Scientist: The target is a phage head-tail adaptor: MGIGGNKSAVIQTAKVSKNKIGEPEKSYVDAVTSLKGWLDLLDGDSKHTTFNAKIQESTHIFLCDYVELQYKVEGKPDEKITPENSRMIIDGEIYEVKMYDDPMGMHEHLEIYLKYTGGR

The starting design is an 80-residue minibinder: PPRRPFRRRTKSGHRVVVSLQPDGPEPPYVLYGHLYVIVNDRLVRIPYEYLVEDEDEDDEELLRAIDEEVNRALRERGLI

Predicted structure:
Amino acid sequence: MGIGGNKSAVIQTAKVSKNKIGEPEKSYVDAVTSLKGWLDLLDGDSKHTTFNAKIQESTHIFLCDYVELQYKVEGKPDEKITPENSRMIIDGEIYEVKMYDDPMGMHEHLEIYLKYTGGR
Amino acid sequence: PPRRPFRRRTKSGHRVVVSLQPDGPEPPYVLYGHLYVIVNDRLVRIPYEYLVEDEDEDDEELLRAIDEEVNRALRERGLI
Repeated sequence: MGIGGNKSAVIQTAKVSKNKIGEPEKSYVDAVTSLKGWLDLLDGDSKHTTFNAKIQESTHIFLCDYVELQYKVEGKPDEKITPENSRMIIDGEIYEVKMYDDPMGMHEHLEIYLKYTGGR
Repeated sequence: PPRRPFRRRTKSGHRVVVSLQPDGPEPPYVLYGHLYVIVNDRLVRIPYEYLVEDEDEDDEELLRAIDEEVNRALRERGLI
């Protein structure tokens, strides 16, 4: 039984390939779908309880049940989902991932720190 | 032994995700982080610290302190 959520999120990963002239071309594909969780704003008091720069740069936190941050690629070893190769889609909005935190490595829940600058 | 994240219904029946970590390897240390309380289809994020003075400290005392703080914070916010 999970912690539920007020939002359903998609984690997308960057796929880099070459176009017809050999130049890198980037696109995003869904890696984790229907991830239920709780999206909340990070206020200044919450940011002051940590010295982590990635958390301080974040605007939101997404709290969810633990999921594996890896996905299968056909014909290749599983690829790791990192803040640098991924983004989150919540309510049709794109969030930059600053950090995926699995507290104490216990695989109970994730605290995902996000930065939102879209639409503005 | 250090505390770890866990899910709990408190004595008062609140659904809480306890996300605390120690600031040191041995007592005395502070468990610090957040309590995430699910109430009225919302998440309430409560900063929390708890001093552990020795290894023999009972988990039940921590759980009672958490329940008291959750009740206090929710009342302060008008949620109970």

How does it sit?

Colleague: All structures and binding outcomes here are computed rather than measured. The binder's strands present Val17, Tyr36, Ile38 and Leu43 to a largely hydrophobic surface that includes target Ile3, Trp38, Ile61 and Leu63. Binder Arg4, Pro5, Gln21 and Pro22 meet the target loop carrying Met104 and Met106. Binder Arg7 forms a salt bridge with target Asp65, while binder Ser19 and Tyr36 hydrogen-bond to target Glu111. This is our first baseline.

Scientist: How do the binder replacements Arg4→Val, Ser19→Tyr and Leu43→Ile affect the favourability of binding?

Colleague: It is predicted to fall steeply. In the baseline these residues meet target Met106, Glu111 and the Trp38/Leu63 patch, respectively. Tyrosine may be too bulky for serine's place, but this candidate has no reliable pose, and no single replacement can be blamed.

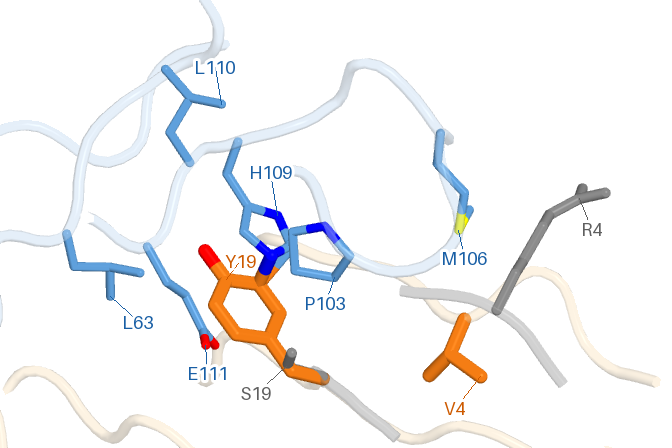
Ser19→Tyr and Arg4→Val are shown near target Glu111 and Met106, with old side chains gray, new ones orange and target residues blue. In every panel, a dashed line is a polar contact in that particular model; the text goes by what most predictions agree on, which may be fewer bonds.

Scientist: What do you predict for complex formation with Pro25→Glu, His34→Tyr and Tyr36→Phe?

Colleague: It should be essentially unaffected, so the baseline stays. Phe36 loses the hydrogen bond to target Glu111 but still lies against Ile61, Leu63 and Glu111, suggesting the hydroxyl is dispensable. Binder positions 25 and 34 make little or no contact either way.

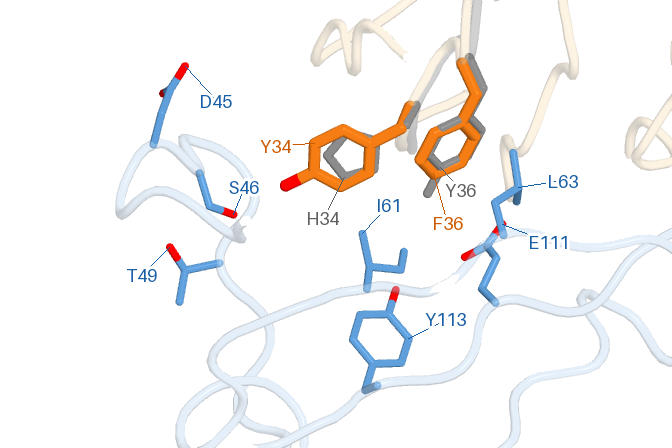
Tyr36→Phe and His34→Tyr are shown with target Ser46, Ile61, Leu63 and Glu111.

Scientist: Is Val17→Thr with Tyr36→Ile affinity-enhancing, affinity-reducing or neutral?

Colleague: Strongly affinity-reducing, by prediction, with no dependable placement of the binder. Val17 normally rests on target Ile3 and His109. Threonine adds polarity there, while isoleucine lacks the broad face of Tyr36, so either could spoil the packing.

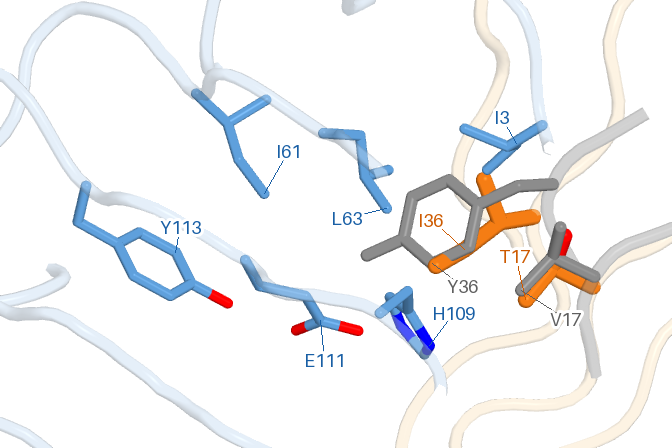
Tyr36→Ile and Val17→Thr are shown with target Ile3, Ile61, Leu63 and His109.

Scientist: Should I expect Phe6→Leu, Leu20→Phe and Tyr36→Trp to leave binding intact, or change it?

Colleague: Expect it to stay about the same, which keeps the baseline in place. Trp36 preserves tyrosine's packing and its hydrogen bond to target Glu111, so the site seems to accept a larger ring. Binder positions 6 and 20 hardly engage the target, and contacts elsewhere are both gained and lost.

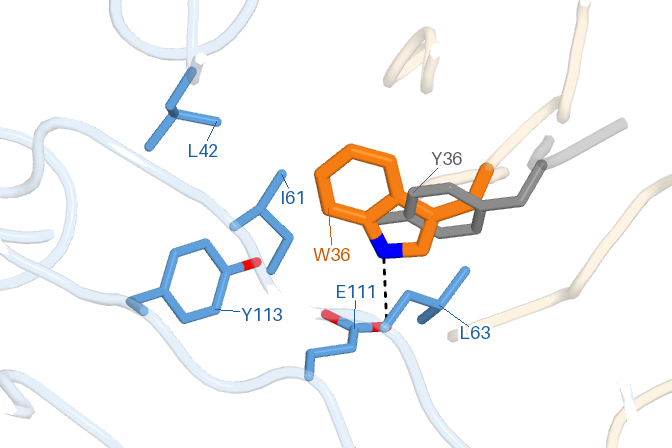
Tyr36→Trp is shown with target Ile61, Leu63 and Glu111.

Scientist: Does Asp58→Pro do anything to binding at all?

Colleague: Yes, it greatly strengthens predicted binding, and this candidate becomes the baseline. Neither residue holds a contact with the target from this loop. Elsewhere, binder Ser19 gains a hydrogen bond to target His109, and binder Ile38 leaves target Ile3. Proline may stiffen the loop, but the contacts don't explain so large a gain.

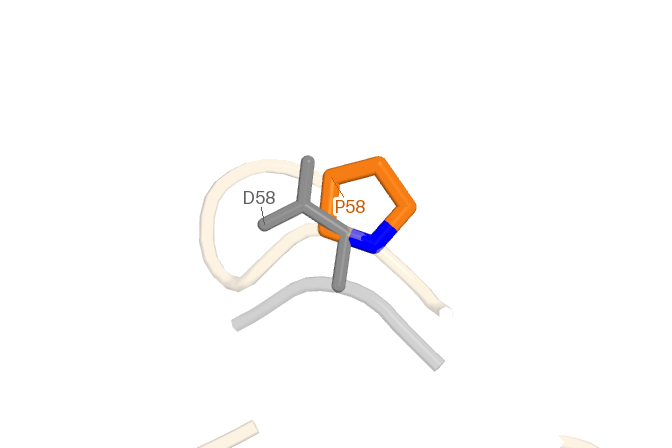
Asp58→Pro is shown, with no target residue near enough to draw.

Scientist: How does Arg3→Lys affect the favourability of binding?

Colleague: It goes down in the prediction. Both positively charged side chains only graze target Met104 from a binder loop. Binder Ser19 loses its bond to target His109, but nothing at the replaced position explains the decline.

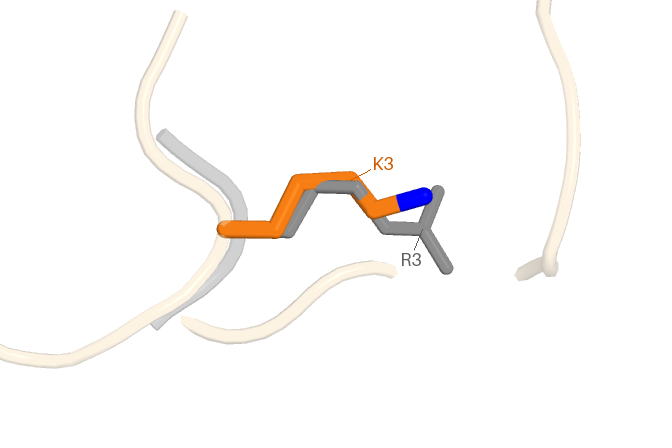
Arg3→Lys is shown, with no target residue within drawing range.

Scientist: Predict the effect of Pro5→Ala, His34→Tyr and Ile38→Ala on complex formation.

Colleague: It is predicted to be heavily disfavoured, and no trustworthy pose emerges. Baseline Pro5 nestles among target Pro103, Met104, Met106 and His109, while binder Ile38 covers target Trp38. Binder His34 has no lasting contact. The alanines plausibly remove packing from both patches, though their effects aren't separated.

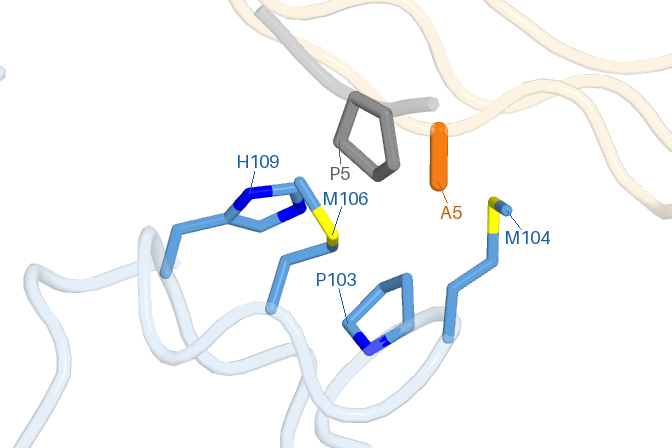
Pro5→Ala is shown with target Pro103, Met104, Met106 and His109.

Scientist: How would you categorise Leu20→Tyr, Gln21→Gly and Arg42→Met?

Colleague: As sharply reducing predicted affinity. Gly21 gives up glutamine's contact with target Met104 and may loosen its strand, while binder positions 20 and 42 remain marginal. The pose shifts: binder Arg45 gains salt bridges to target Asp40 and Asp43, but binder Arg4, Val17 and Ser19 lose interactions with target Glu108, Ile3 and His109, respectively. New salt bridges need not mean a better interface.

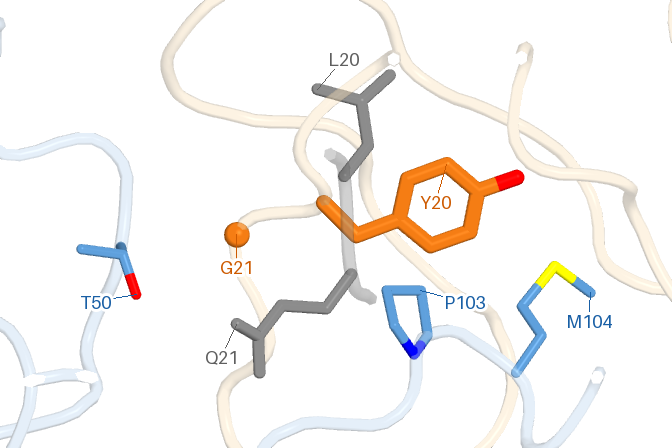
Leu20→Tyr and Gln21→Gly are shown near target Pro103 and Met104, with the old binder laid onto the new pose.

Scientist: Would Asp41→Leu, Arg42→Ile and Leu43→Ile leave binding intact?

Colleague: They are expected to change it, much for the worse. Local contacts don't show why: Ile43 keeps leucine's partners, target Trp38, Asp40 and Leu63, Ile42 stays peripheral, and Leu41 gains a backbone hydrogen bond to target Asn6. Farther off, binder Arg4 loses its salt bridge to target Glu108, and binder Pro5 and Ser19 lose contacts with target His109, perhaps reflecting a poorer overall fit.

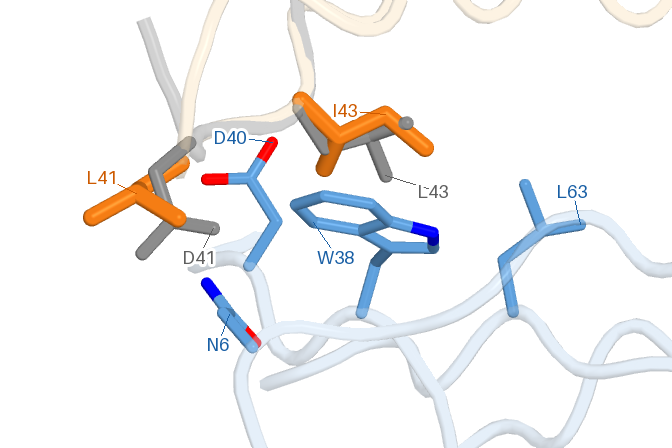
Leu43→Ile and Asp41→Leu are shown with target Asn6, Trp38, Asp40 and Leu63.

Scientist: Does Tyr36→Asp do anything to binding?

Colleague: Yes, it weakens modelled binding severely and leaves the pose uncertain. This lone replacement removes the ring covering target Ile61 and Leu63. It would also put a negative charge beside target Glu111, so lost packing and repulsion are both likely causes.

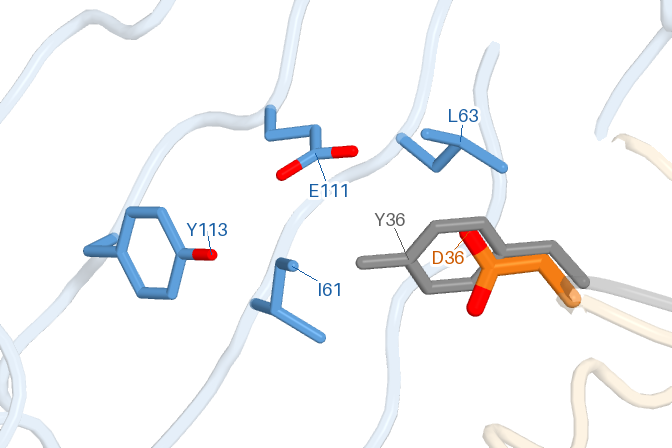
Tyr36→Asp is shown with target Ile61, Leu63 and Glu111.

Scientist: What happens to the favourability of binding with Arg15→Leu and Tyr36→Phe?

Colleague: It is predicted to go up, and both replacements join the baseline. Arg15 only skims target Gly2, Ile3 and Trp38, whereas Leu15 settles from its strand against Ile3, a good hydrophobic match. Phe36 keeps the ring packing without the hydrogen bond. Since Phe36 appeared earlier in a neutral candidate, leucine is the likelier contributor, though it isn't isolated. The bond from binder Ser19 to target His109 disappears, so improvement doesn't require it.

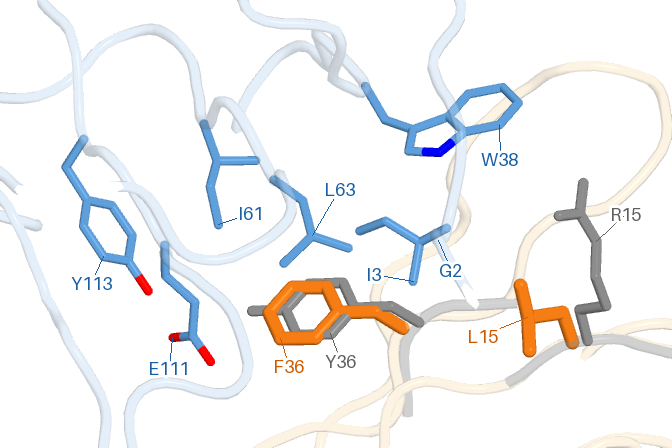
Tyr36→Phe and Arg15→Leu are shown with target Ile3, Ile61, Leu63 and Glu111.

Scientist: What is the prediction for complex formation with His14→Leu, Leu15→Arg and Phe36→Tyr?

Colleague: It is predicted to be disfavoured. Binder position 14 has no persistent contact, and the other replacements reverse the previous step. Binder Arg15, Tyr36 and Ser19 gain hydrogen bonds to the target's Ile3 backbone, Glu111 and His109, respectively. These may not repay the loss of leucine's packing, since polar groups must shed water to form them.

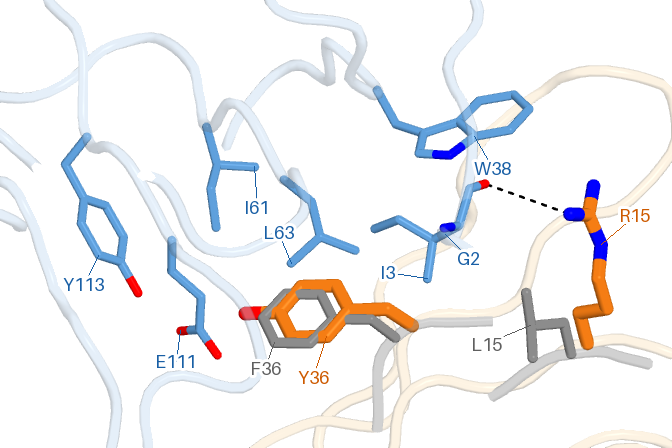
Phe36→Tyr and Leu15→Arg are shown with target Ile3, Ile61, Leu63 and Glu111.

Scientist: Which affinity category fits Ser19→Leu, Gln21→Ile and Arg45→Ile?

Colleague: Strongly affinity-reducing, as computed, with no credible pose to inspect. Baseline Ser19 hydrogen-bonds to target Glu111, while binder Gln21 and Arg45 lean on target Met104 and Leu42. Leucine's side chain cannot supply that bond, but any of these hydrophobic replacements could contribute.

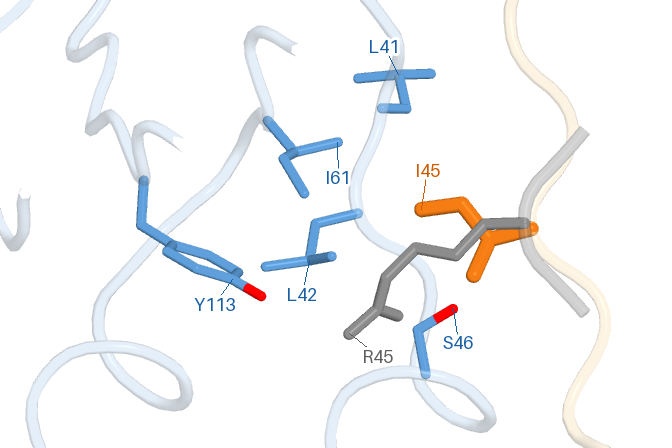
Arg45→Ile is shown with target Leu42, Ser46 and Ile61.

Scientist: Should I expect Arg4→Leu, Val30→Ile and Arg42→Lys to preserve binding or change it?

Colleague: Expect a change for the better, and all three enter the baseline. Leu4 gives up arginine's packing on target Met106 and salt bridge to Glu108, and merely brushes Met104 and Met106. Neighbouring binder Pro5 gains contact with target Glu108, while binder Val17 loses target Ile3. Ile30 stays off the interface and Lys42 at its edge. Leucine may suit the methionine-rich loop, but the contacts offer no clear explanation.

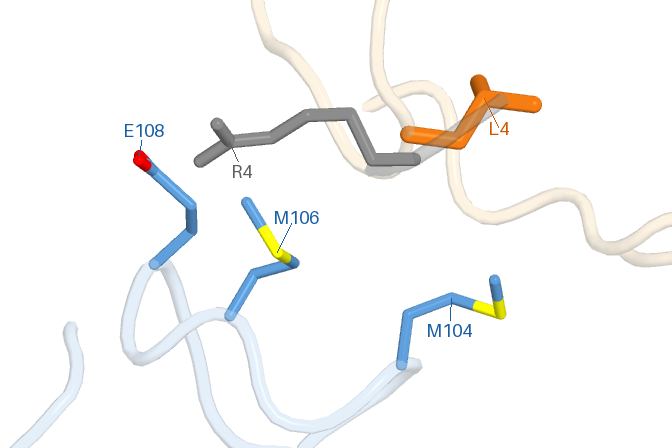
Arg4→Leu is shown with target Met104, Met106 and Glu108.

Scientist: Do Arg7→Lys and Phe36→Met make any difference to binding?

Colleague: Yes, they are predicted to weaken it. Lys7 retains the salt bridge to target Asp65 and the hydrogen bonds to the backbone of Met1 and Glu108, but no longer packs against Met1. Met36 keeps target Leu63 and Glu111 but loses Ile61, which binder Arg45 now touches. Reduced packing at either position could be responsible.

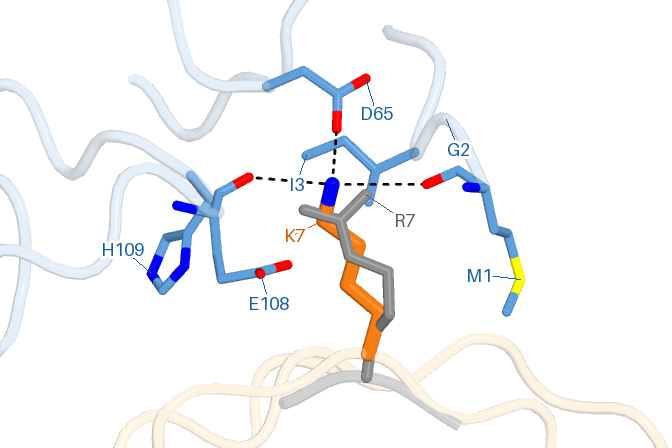
Arg7→Lys is shown with target Met1, Ile3, Asp65 and Glu108.

Scientist: How do Leu4→Phe, Val17→Ala and Asp41→Lys affect the favourability of binding?

Colleague: It drops a long way in the prediction. Ala17 scarcely reaches target His109, where valine sits snugly, and Lys41 loses aspartate's backbone hydrogen bond to target Asn6. Phe4 remains peripheral, while binder Pro5 and Pro22 both lose target Met104. These losses may add up.

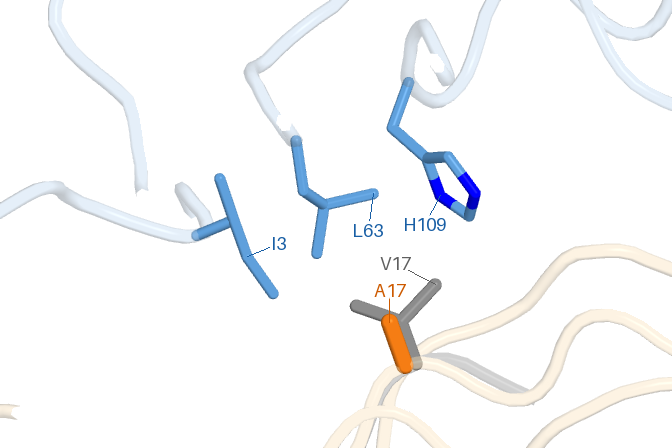
Val17→Ala is shown with target Ile3, Leu63 and His109.

Scientist: Which design is best overall?

Colleague: The one carrying Arg4→Leu, Arg15→Leu, Val30→Ile, Tyr36→Phe, Arg42→Lys and Asp58→Pro. It is predicted to bind far better than the start, with a confidently modelled interface. Its sequence is: PPRLPFRRRTKSGHLVVVSLQPDGPEPPYILYGHLFVIVNDKLVRIPYEYLVEDEDEPDEELLRAIDEEVNRALRERGLI

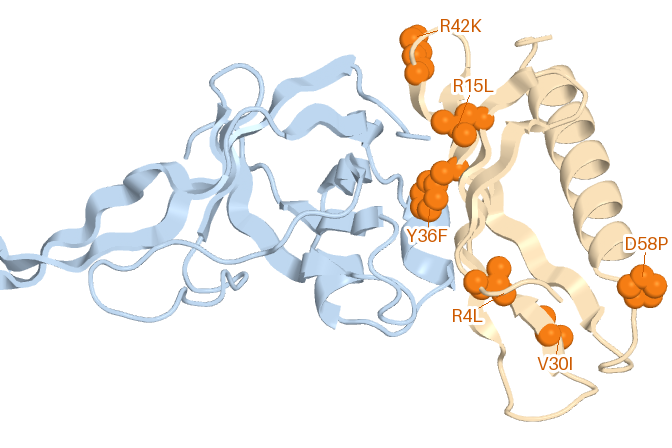
The whole final complex is shown with the target pale blue, the binder pale orange and side chains that differ from the start as orange spheres.

Scientist: What does this target want from a binder?

Colleague: The predictions favour an aromatic ring at binder position 36, over target Ile61 and Leu63, with the hydroxyl optional. Around it they favour hydrophobic side chains: Leu15 against target Met1 and Ile3, Val17 against target His109, and Ile38 and Leu43 against target Trp38. Binder Pro5, Gln21 and Pro22 hold the target's Met104 loop. Polar contacts run from binder Arg7, Ser19 and Arg45 to target Asp65, Glu111 and Ser46, respectively. Single replacements also support proline at binder position 58 and arginine over lysine at 3.

The clearest thing to avoid is aspartate at binder position 36. With less certainty, because the replacements come in groups, the predictions also disfavour non-aromatic residues there, shrinking the packing side chains to alanine or glycine, and putting a bulky residue in place of binder Ser19.